Scientist: The starting design is an antibody Fv against the 16S rRNA processing protein RimM.

Target: MAIFDDLRALYDNGWDASFDYKGQVCGIFPNSVYDIVVVLGDNKFKVSSFDELISLQIKGKTLLEIMSEVEVQYG

Starting design: VH: QVQLVQSGAEVKKPGSSVKVSCKASGGSFSNYAYHWVRQAPGQGLEWIGRIIVFTGKTNYNQKFKGRATITADKSTSTAYMELSSLRSEDTAVYYCARSSDSDWFYLDYWGQGTLVTVSS VL: QIQLTQSPSSLSASVGDRVTITCSASSSVAYIYWYQQKPGKAPKAWIYYTNKLESGVPSRFSGSGSGTDYTLTISSLQPEDFATYYCQQGSYGLVTFGGGTKVEIK

Co-folded model of the target and the binder:
Amino acid sequence: MAIFDDLRALYDNGWDASFDYKGQVCGIFPNSVYDIVVVLGDNKFKVSSFDELISLQIKGKTLLEIMSEVEVQYG
Amino acid sequence: QVQLVQSGAEVKKPGSSVKVSCKASGGSFSNYAYHWVRQAPGQGLEWIGRIIVFTGKTNYNQKFKGRATITADKSTSTAYMELSSLRSEDTAVYYCARSSDSDWFYLDYWGQGTLVTVSS
Amino acid sequence: QIQLTQSPSSLSASVGDRVTITCSASSSVAYIYWYQQKPGKAPKAWIYYTNKLESGVPSRFSGSGSGTDYTLTISSLQPEDFATYYCQQGSYGLVTFGGGTKVEIK
């Protein structure tokens, strides 16, 4: 899975990600391996592990599913 | 065709503030991070901070502890850095640098630099 | 915060010499970037992702390394290569530069 591997690398290396999903500003912002902020438009989520990050669901879709539909920028 | 044009040199007194602009052309302004890096005479590169334009997220070097403020104006494709409570050791050339669109840590284009001189 | 230590801080070399510059990180990093700067000029992006040359960079330049230890190598130094080289890393939104290595004509 390309998106899964990218998300693992982001988590392991402390890289931010952002993307446009249906006109909304979205992002993943690691502060530490225990504190990751995910923004999907007006919704803000805090997770504390990689397992929580990949398990996150917004309106019946996982983060992996959403990211597979868009072009993601990292850093 | 990427071009970063910075505002002109400034002479400032200690205790004052300076705001440097960086006008970007070429490419979509929101796709990038804009970094500010300074270089004192005869010294190395010192990173100040960055803004990811699309999200508005900023990060700062701890050394500048609330003295530096980085902003972006999407309507003019311009990034700004303001440094307050200036001291003589803040005398430096201040560069803006744009990231690549695939890696916000890689600084692939740099502005011409802005000399800020702080003296009494 | 990760610190980058470049070595040497300066060196003198002749045209045609093989030059190696090191960049050591205080903890493991994913990638090192390199920048070239000539006096009075802005830095130029030179090497990204540790070992990939920016467009227009001569093939005599190479980058290598992993973990904490990284190098920039010039296989046969040319007159236009006399400059200062900086390594850089980024993580958790923060950037660190090395102290620079000045390459001078002997």

How does it sit?

Colleague: Every structure and outcome here is a computational prediction, not an assay result. HC and LC mark the binder's heavy and light chains, each numbered sequentially; unmarked residues are the target's.

CDR-H2 lies across the strands carrying Val25 and Phe29, with HC Arg50 and HC Lys57 forming salt bridges to Asp16. CDR-H3 reaches Trp15 and the target's C-terminal end, while LC Tyr92 in CDR-L3 rests against Gly14 and Pro30 through Ser32. Each round is compared with the reference, the best design so far.

Scientist: HC Thr55 touches Val25 and Phe29. Does changing HC threonine 55 to phenylalanine, with LC tyrosine 92 to phenylalanine, disrupt association?

Colleague: Yes, predicted association is severely disrupted. No reliable pose emerges, so contacts cannot explain why.

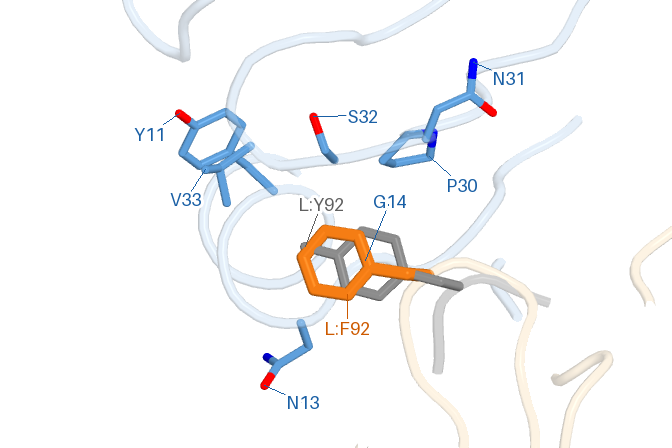
LC tyrosine 92 to phenylalanine near Gly14 and Pro30, with the old side chain gray, the new orange and target residues blue. Throughout, dashed lines are the polar contacts of just the one model drawn; the description keeps to bonds found in a majority of the models.

Scientist: In CDR-H3, HC Trp104 covers Asp16 through Ser18 and Gln73 through Gly75, with a backbone hydrogen bond to Tyr74. Gain, loss or no change from HC tryptophan 104 to tyrosine?

Colleague: A predicted gain, making this the reference. The pose shifts: tyrosine meets Asp16 and Phe29, HC Ile52 and HC Phe54 also reach Phe29, and hydrogen bonds to Gln73 and Gly75 disappear. The smaller ring may let the binder settle over the hydrophobic strand surface.

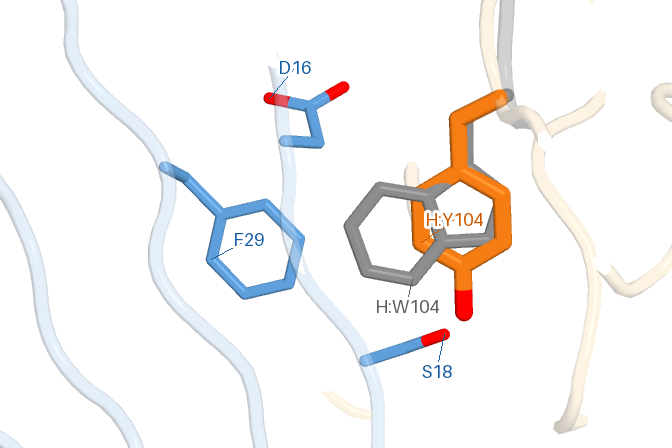
HC tryptophan 104 to tyrosine near Asp16, Ser18 and Phe29, with the old binder laid onto the new pose.

Scientist: LC Tyr49 in CDR-L2 grazes Tyr74, and LC Ser91 in CDR-L3 brushes Asn13 and Gly14. Verdict on LC tyrosine 49 to isoleucine with LC serine 91 to arginine?

Colleague: Strongly detrimental in the prediction, with no dependable pose. Arginine might crowd the loop, but either mutation could be responsible.

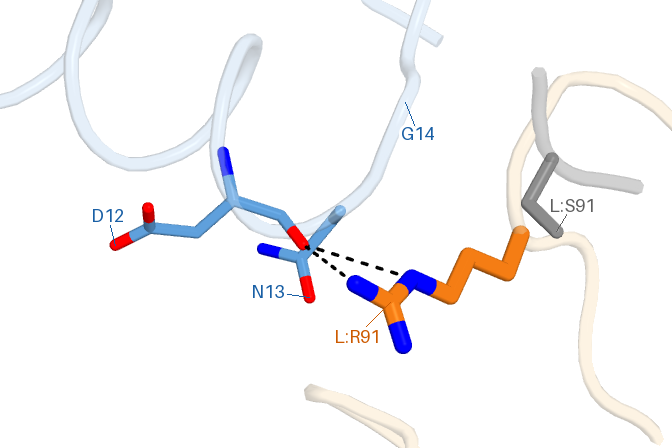
LC serine 91 to arginine beside Asp12, Asn13 and Gly14.

Scientist: HC Thr55 now contacts Phe29, Val39 and Lys44; HC Lys57 touches Phe29 and Val37 and hydrogen-bonds to Asn31. How do HC threonine 55 to phenylalanine and HC lysine 57 to isoleucine alter recognition?

Colleague: Predicted recognition improves, and both join the reference. Phenylalanine spans Val25, Cys26, Gly27, Phe29 and Val39, and isoleucine leans on Phe29, though HC Phe54 leaves Phe29 and Val39. Together they probably bury more nonpolar surface, with Gly27 leaving room for a ring.

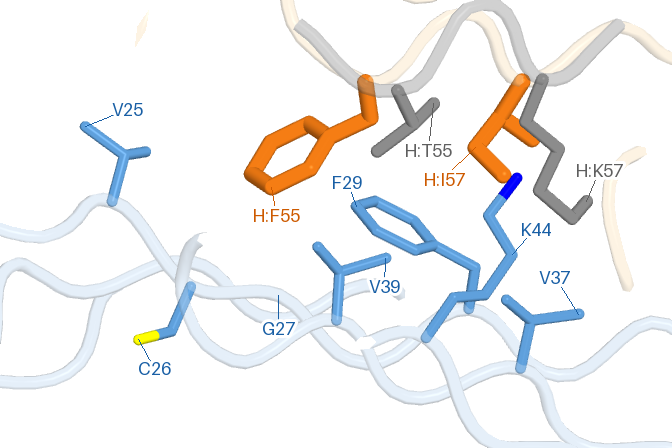
HC threonine 55 to phenylalanine and HC lysine 57 to isoleucine near Val25, Gly27, Phe29 and Val39.

Scientist: LC Tyr92 now hydrogen-bonds to the backbones of Tyr11, Asp12 and Gly14, and nestles against Asn13, Gly14 and Pro30 through Val33. Does LC tyrosine 92 to arginine disrupt association?

Colleague: Yes, modelled association suffers greatly. Arginine keeps the hydrogen bonds but packs against only Gly14 and Asn31, suggesting those bonds cannot replace the ring's broad contact.

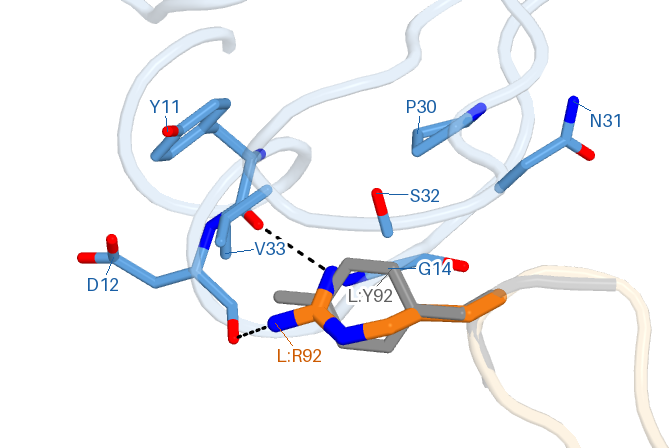
LC tyrosine 92 to arginine near Tyr11, Asp12 and Asn31.

Scientist: At that same patch, gain, loss or no change from LC serine 91 to threonine with LC tyrosine 92 to lysine?

Colleague: A large predicted loss, with the pose uncertain. Losing the ring is a plausible cause, though threonine may contribute.

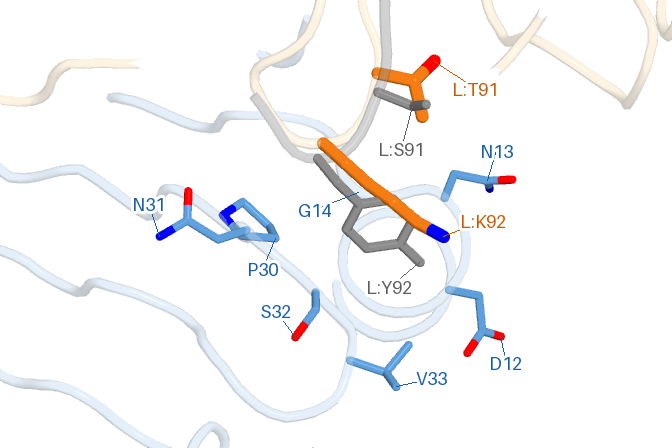
LC serine 91 to threonine and LC tyrosine 92 to lysine near Asn13, Gly14 and Pro30.

Scientist: HC Phe55 covers the hydrophobic strands. Verdict on HC phenylalanine 55 to glutamate with LC tyrosine 92 to phenylalanine?

Colleague: Detrimental, as computed. Glutamate retains only Val39, while LC Phe92 keeps the packing but loses the bonds to Tyr11 and Asp12. Both the charge on a nonpolar patch and the missing hydroxyl could be costly.

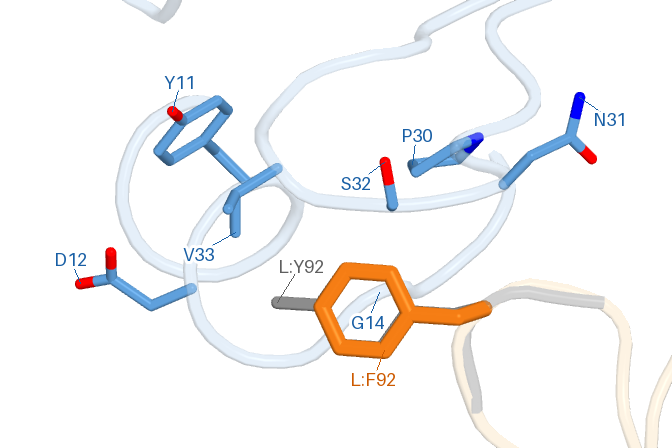
LC tyrosine 92 to phenylalanine near Tyr11, Asp12 and Pro30.

Scientist: HC Asn59 in CDR-H2 hydrogen-bonds to Asn31. How does HC asparagine 59 to leucine alter recognition?

Colleague: Predicted recognition worsens sharply, leaving no trustworthy pose. Leucine is similar in size but its side chain cannot hydrogen-bond, so that polar link probably matters.

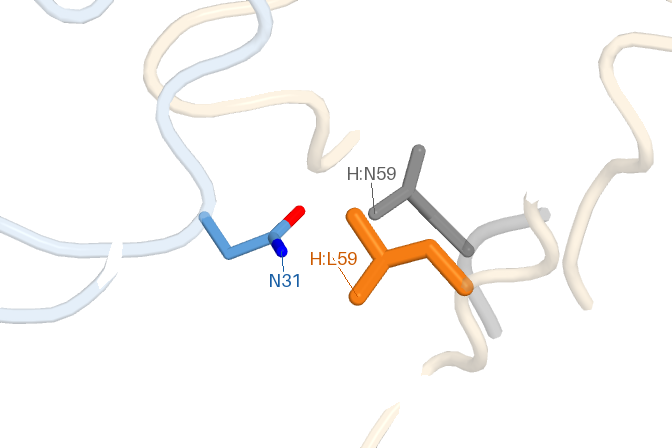
HC asparagine 59 to leucine beside Asn31.

Scientist: HC Ile52 rests on Phe29, and LC Ser91 skims Asn13 and Gly14. Does HC isoleucine 52 to leucine with LC serine 91 to tyrosine disrupt association?

Colleague: Yes, severe disruption is predicted. Yet leucine still meets Phe29 and tyrosine skims the same pair, so the contacts don't explain it.

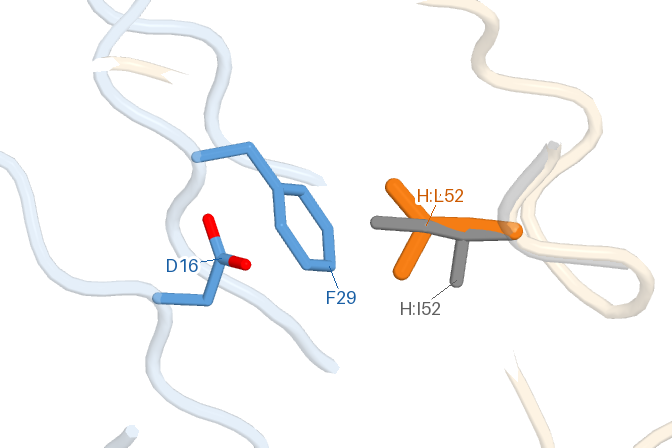
HC isoleucine 52 to leucine near Asp16 and Phe29.

Scientist: Back to the rings over Gly27 and Pro30. Gain, loss or no change from HC phenylalanine 55 to serine with LC tyrosine 92 to tryptophan?

Colleague: A computed loss. Serine contacts only Val39 and Lys44, though HC Phe54 spreads onto the vacated surface. Tryptophan preserves the packing without the bonds to Tyr11 and Asp12, and HC Tyr104 leaves Asp16. Reduced coverage and lost bonds may both contribute.

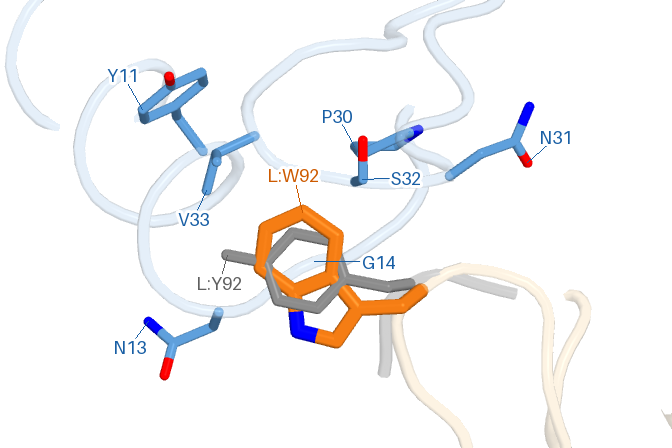
LC tyrosine 92 to tryptophan near Tyr11, Gly14 and Pro30.

Scientist: LC Ser91 and LC Gly93 both graze Gly14, along with Asn13 and Pro30 respectively. Verdict on LC serine 91 to isoleucine with LC glycine 93 to lysine?

Colleague: Predicted to be highly detrimental, with no settled pose. The loop may need small residues flanking LC Tyr92.

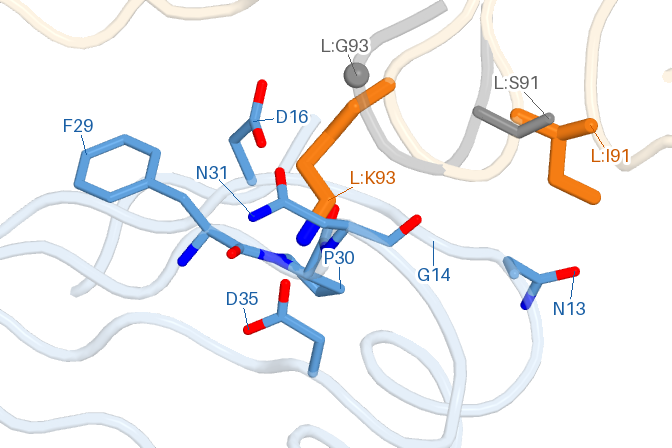
LC serine 91 to isoleucine and LC glycine 93 to lysine near Gly14 and Pro30, laid onto the reference pose.

Scientist: HC Arg50 forms a salt bridge with Asp16. How does HC arginine 50 to serine alter recognition?

Colleague: Modelled recognition worsens greatly, and the binder cannot be placed reliably. Short, neutral serine cannot supply that charge pairing, which likely anchors the interface.

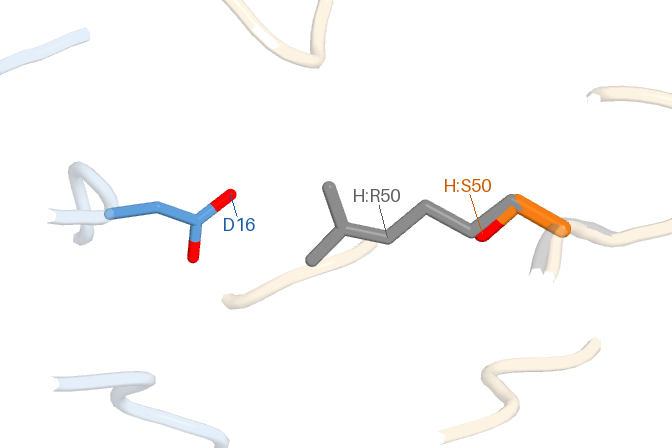
HC arginine 50 to serine near Asp16, laid onto the reference pose.

Scientist: Does LC tyrosine 92 to leucine, replacing the ring between Gly14 and Pro30, disrupt association?

Colleague: Yes, predicted association is much weaker. Leucine keeps Gly14 and Pro30 through Ser32, but loses Asn13, Val33 and the bonds to Tyr11 and Asp12. Hydrophobicity alone seems insufficient here.

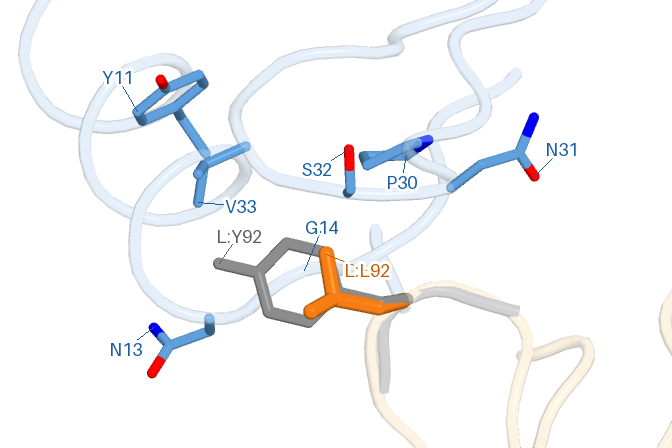
LC tyrosine 92 to leucine near Tyr11, Asn13 and Val33.

Scientist: In CDR-H2, HC Phe54 touches Val25, while HC Gly56 has no consistent partner. Gain, loss or no change from HC phenylalanine 54 to methionine with HC glycine 56 to aspartate?

Colleague: A predicted gain, and both enter the reference. Methionine keeps Val25, aspartate just reaches Lys44, and HC Phe55 adds Ser18. Flexible methionine may let the neighbouring ring settle, or aspartate may weakly attract the lysine.

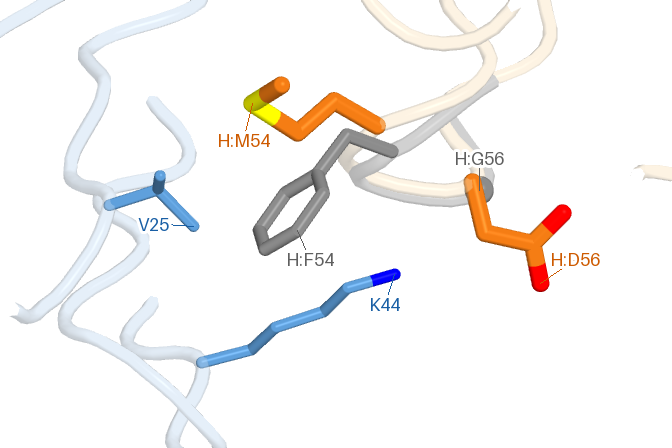
HC phenylalanine 54 to methionine and HC glycine 56 to aspartate near Val25 and Lys44.

Scientist: HC Ser102 in CDR-H3 brushes Gln73 through Gly75, and LC Tyr92 still bonds to Tyr11 and Asp12. Verdict on HC serine 102 to methionine with LC tyrosine 92 to serine?

Colleague: Very detrimental, as modelled, with no clear pose. Removing the tyrosine could suffice; methionine's share is unknown.

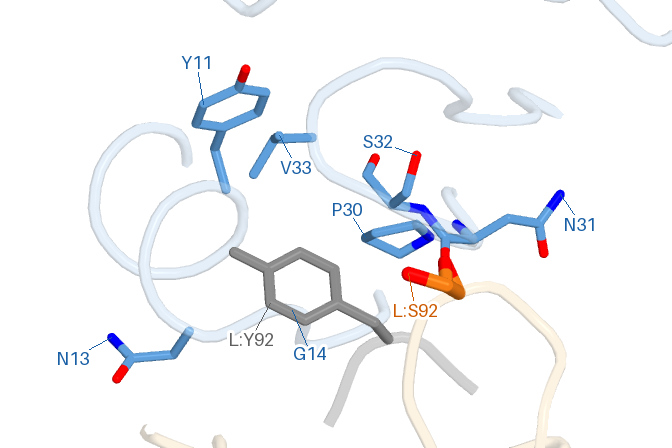
LC tyrosine 92 to serine near Tyr11, Gly14 and Pro30.

Scientist: HC Asp56 grazes Lys44, and LC Ala30 in CDR-L1 touches Asn13 and Trp15. How do HC aspartate 56 to glycine and LC alanine 30 to glycine alter recognition?

Colleague: Predicted recognition is essentially unchanged, so the reference stays. HC Gly56 makes no lasting contact, LC Gly30 trades packing for a backbone hydrogen bond to Asn13, and HC Phe105 gains Gly75. The aspartate may be dispensable, unless the mutations offset each other.

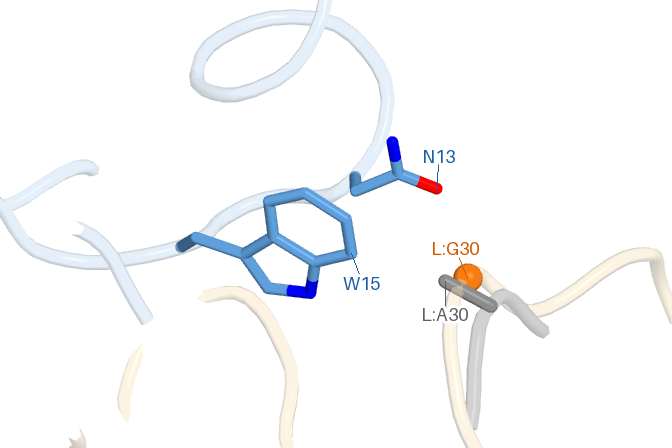
LC alanine 30 to glycine beside Asn13 and Trp15.

Scientist: Which variant ranks highest overall?

Colleague: The one carrying HC Met54, HC Phe55, HC Asp56, HC Ile57 and HC Tyr104. It is predicted to bind far better than the start, with a confidently modelled interface.

Final design: VH: QVQLVQSGAEVKKPGSSVKVSCKASGGSFSNYAYHWVRQAPGQGLEWIGRIIVMFDITNYNQKFKGRATITADKSTSTAYMELSSLRSEDTAVYYCARSSDSDYFYLDYWGQGTLVTVSS VL: QIQLTQSPSSLSASVGDRVTITCSASSSVAYIYWYQQKPGKAPKAWIYYTNKLESGVPSRFSGSGSGTDYTLTISSLQPEDFATYYCQQGSYGLVTFGGGTKVEIK

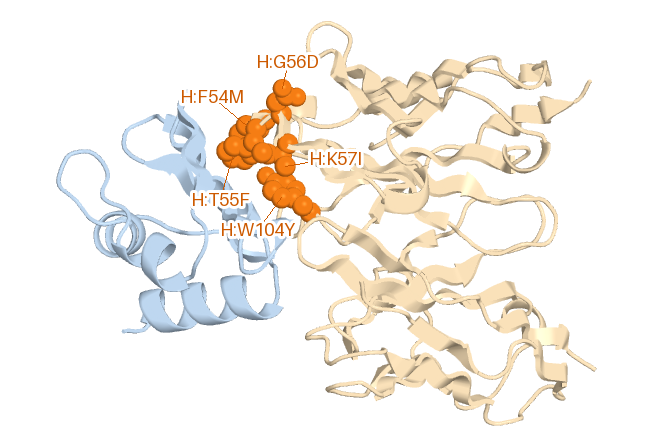
The final complex, with the target pale blue, the binder pale orange and side chains differing from the start as orange spheres.

Scientist: What does this target want from a binder?

Colleague: The predictions favor hydrophobic cover over Val25, Gly27, Phe29 and Val39, supplied jointly by HC Ile52, HC Met54, HC Phe55 and HC Ile57, with tyrosine preferred over tryptophan at HC 104. They also favor two polar anchors: positive HC Arg50 against Asp16, and the amide of HC Asn59 against Asn31. At LC 92 they favor tyrosine, whose ring packs broadly while its hydroxyl can reach the backbone at the helix end.

They argue against removing those anchors or replacing LC Tyr92. Small polar or acidic residues at HC 55 and larger ones at LC 91 or LC 93 also look unfavorable, though that evidence comes only from paired mutations.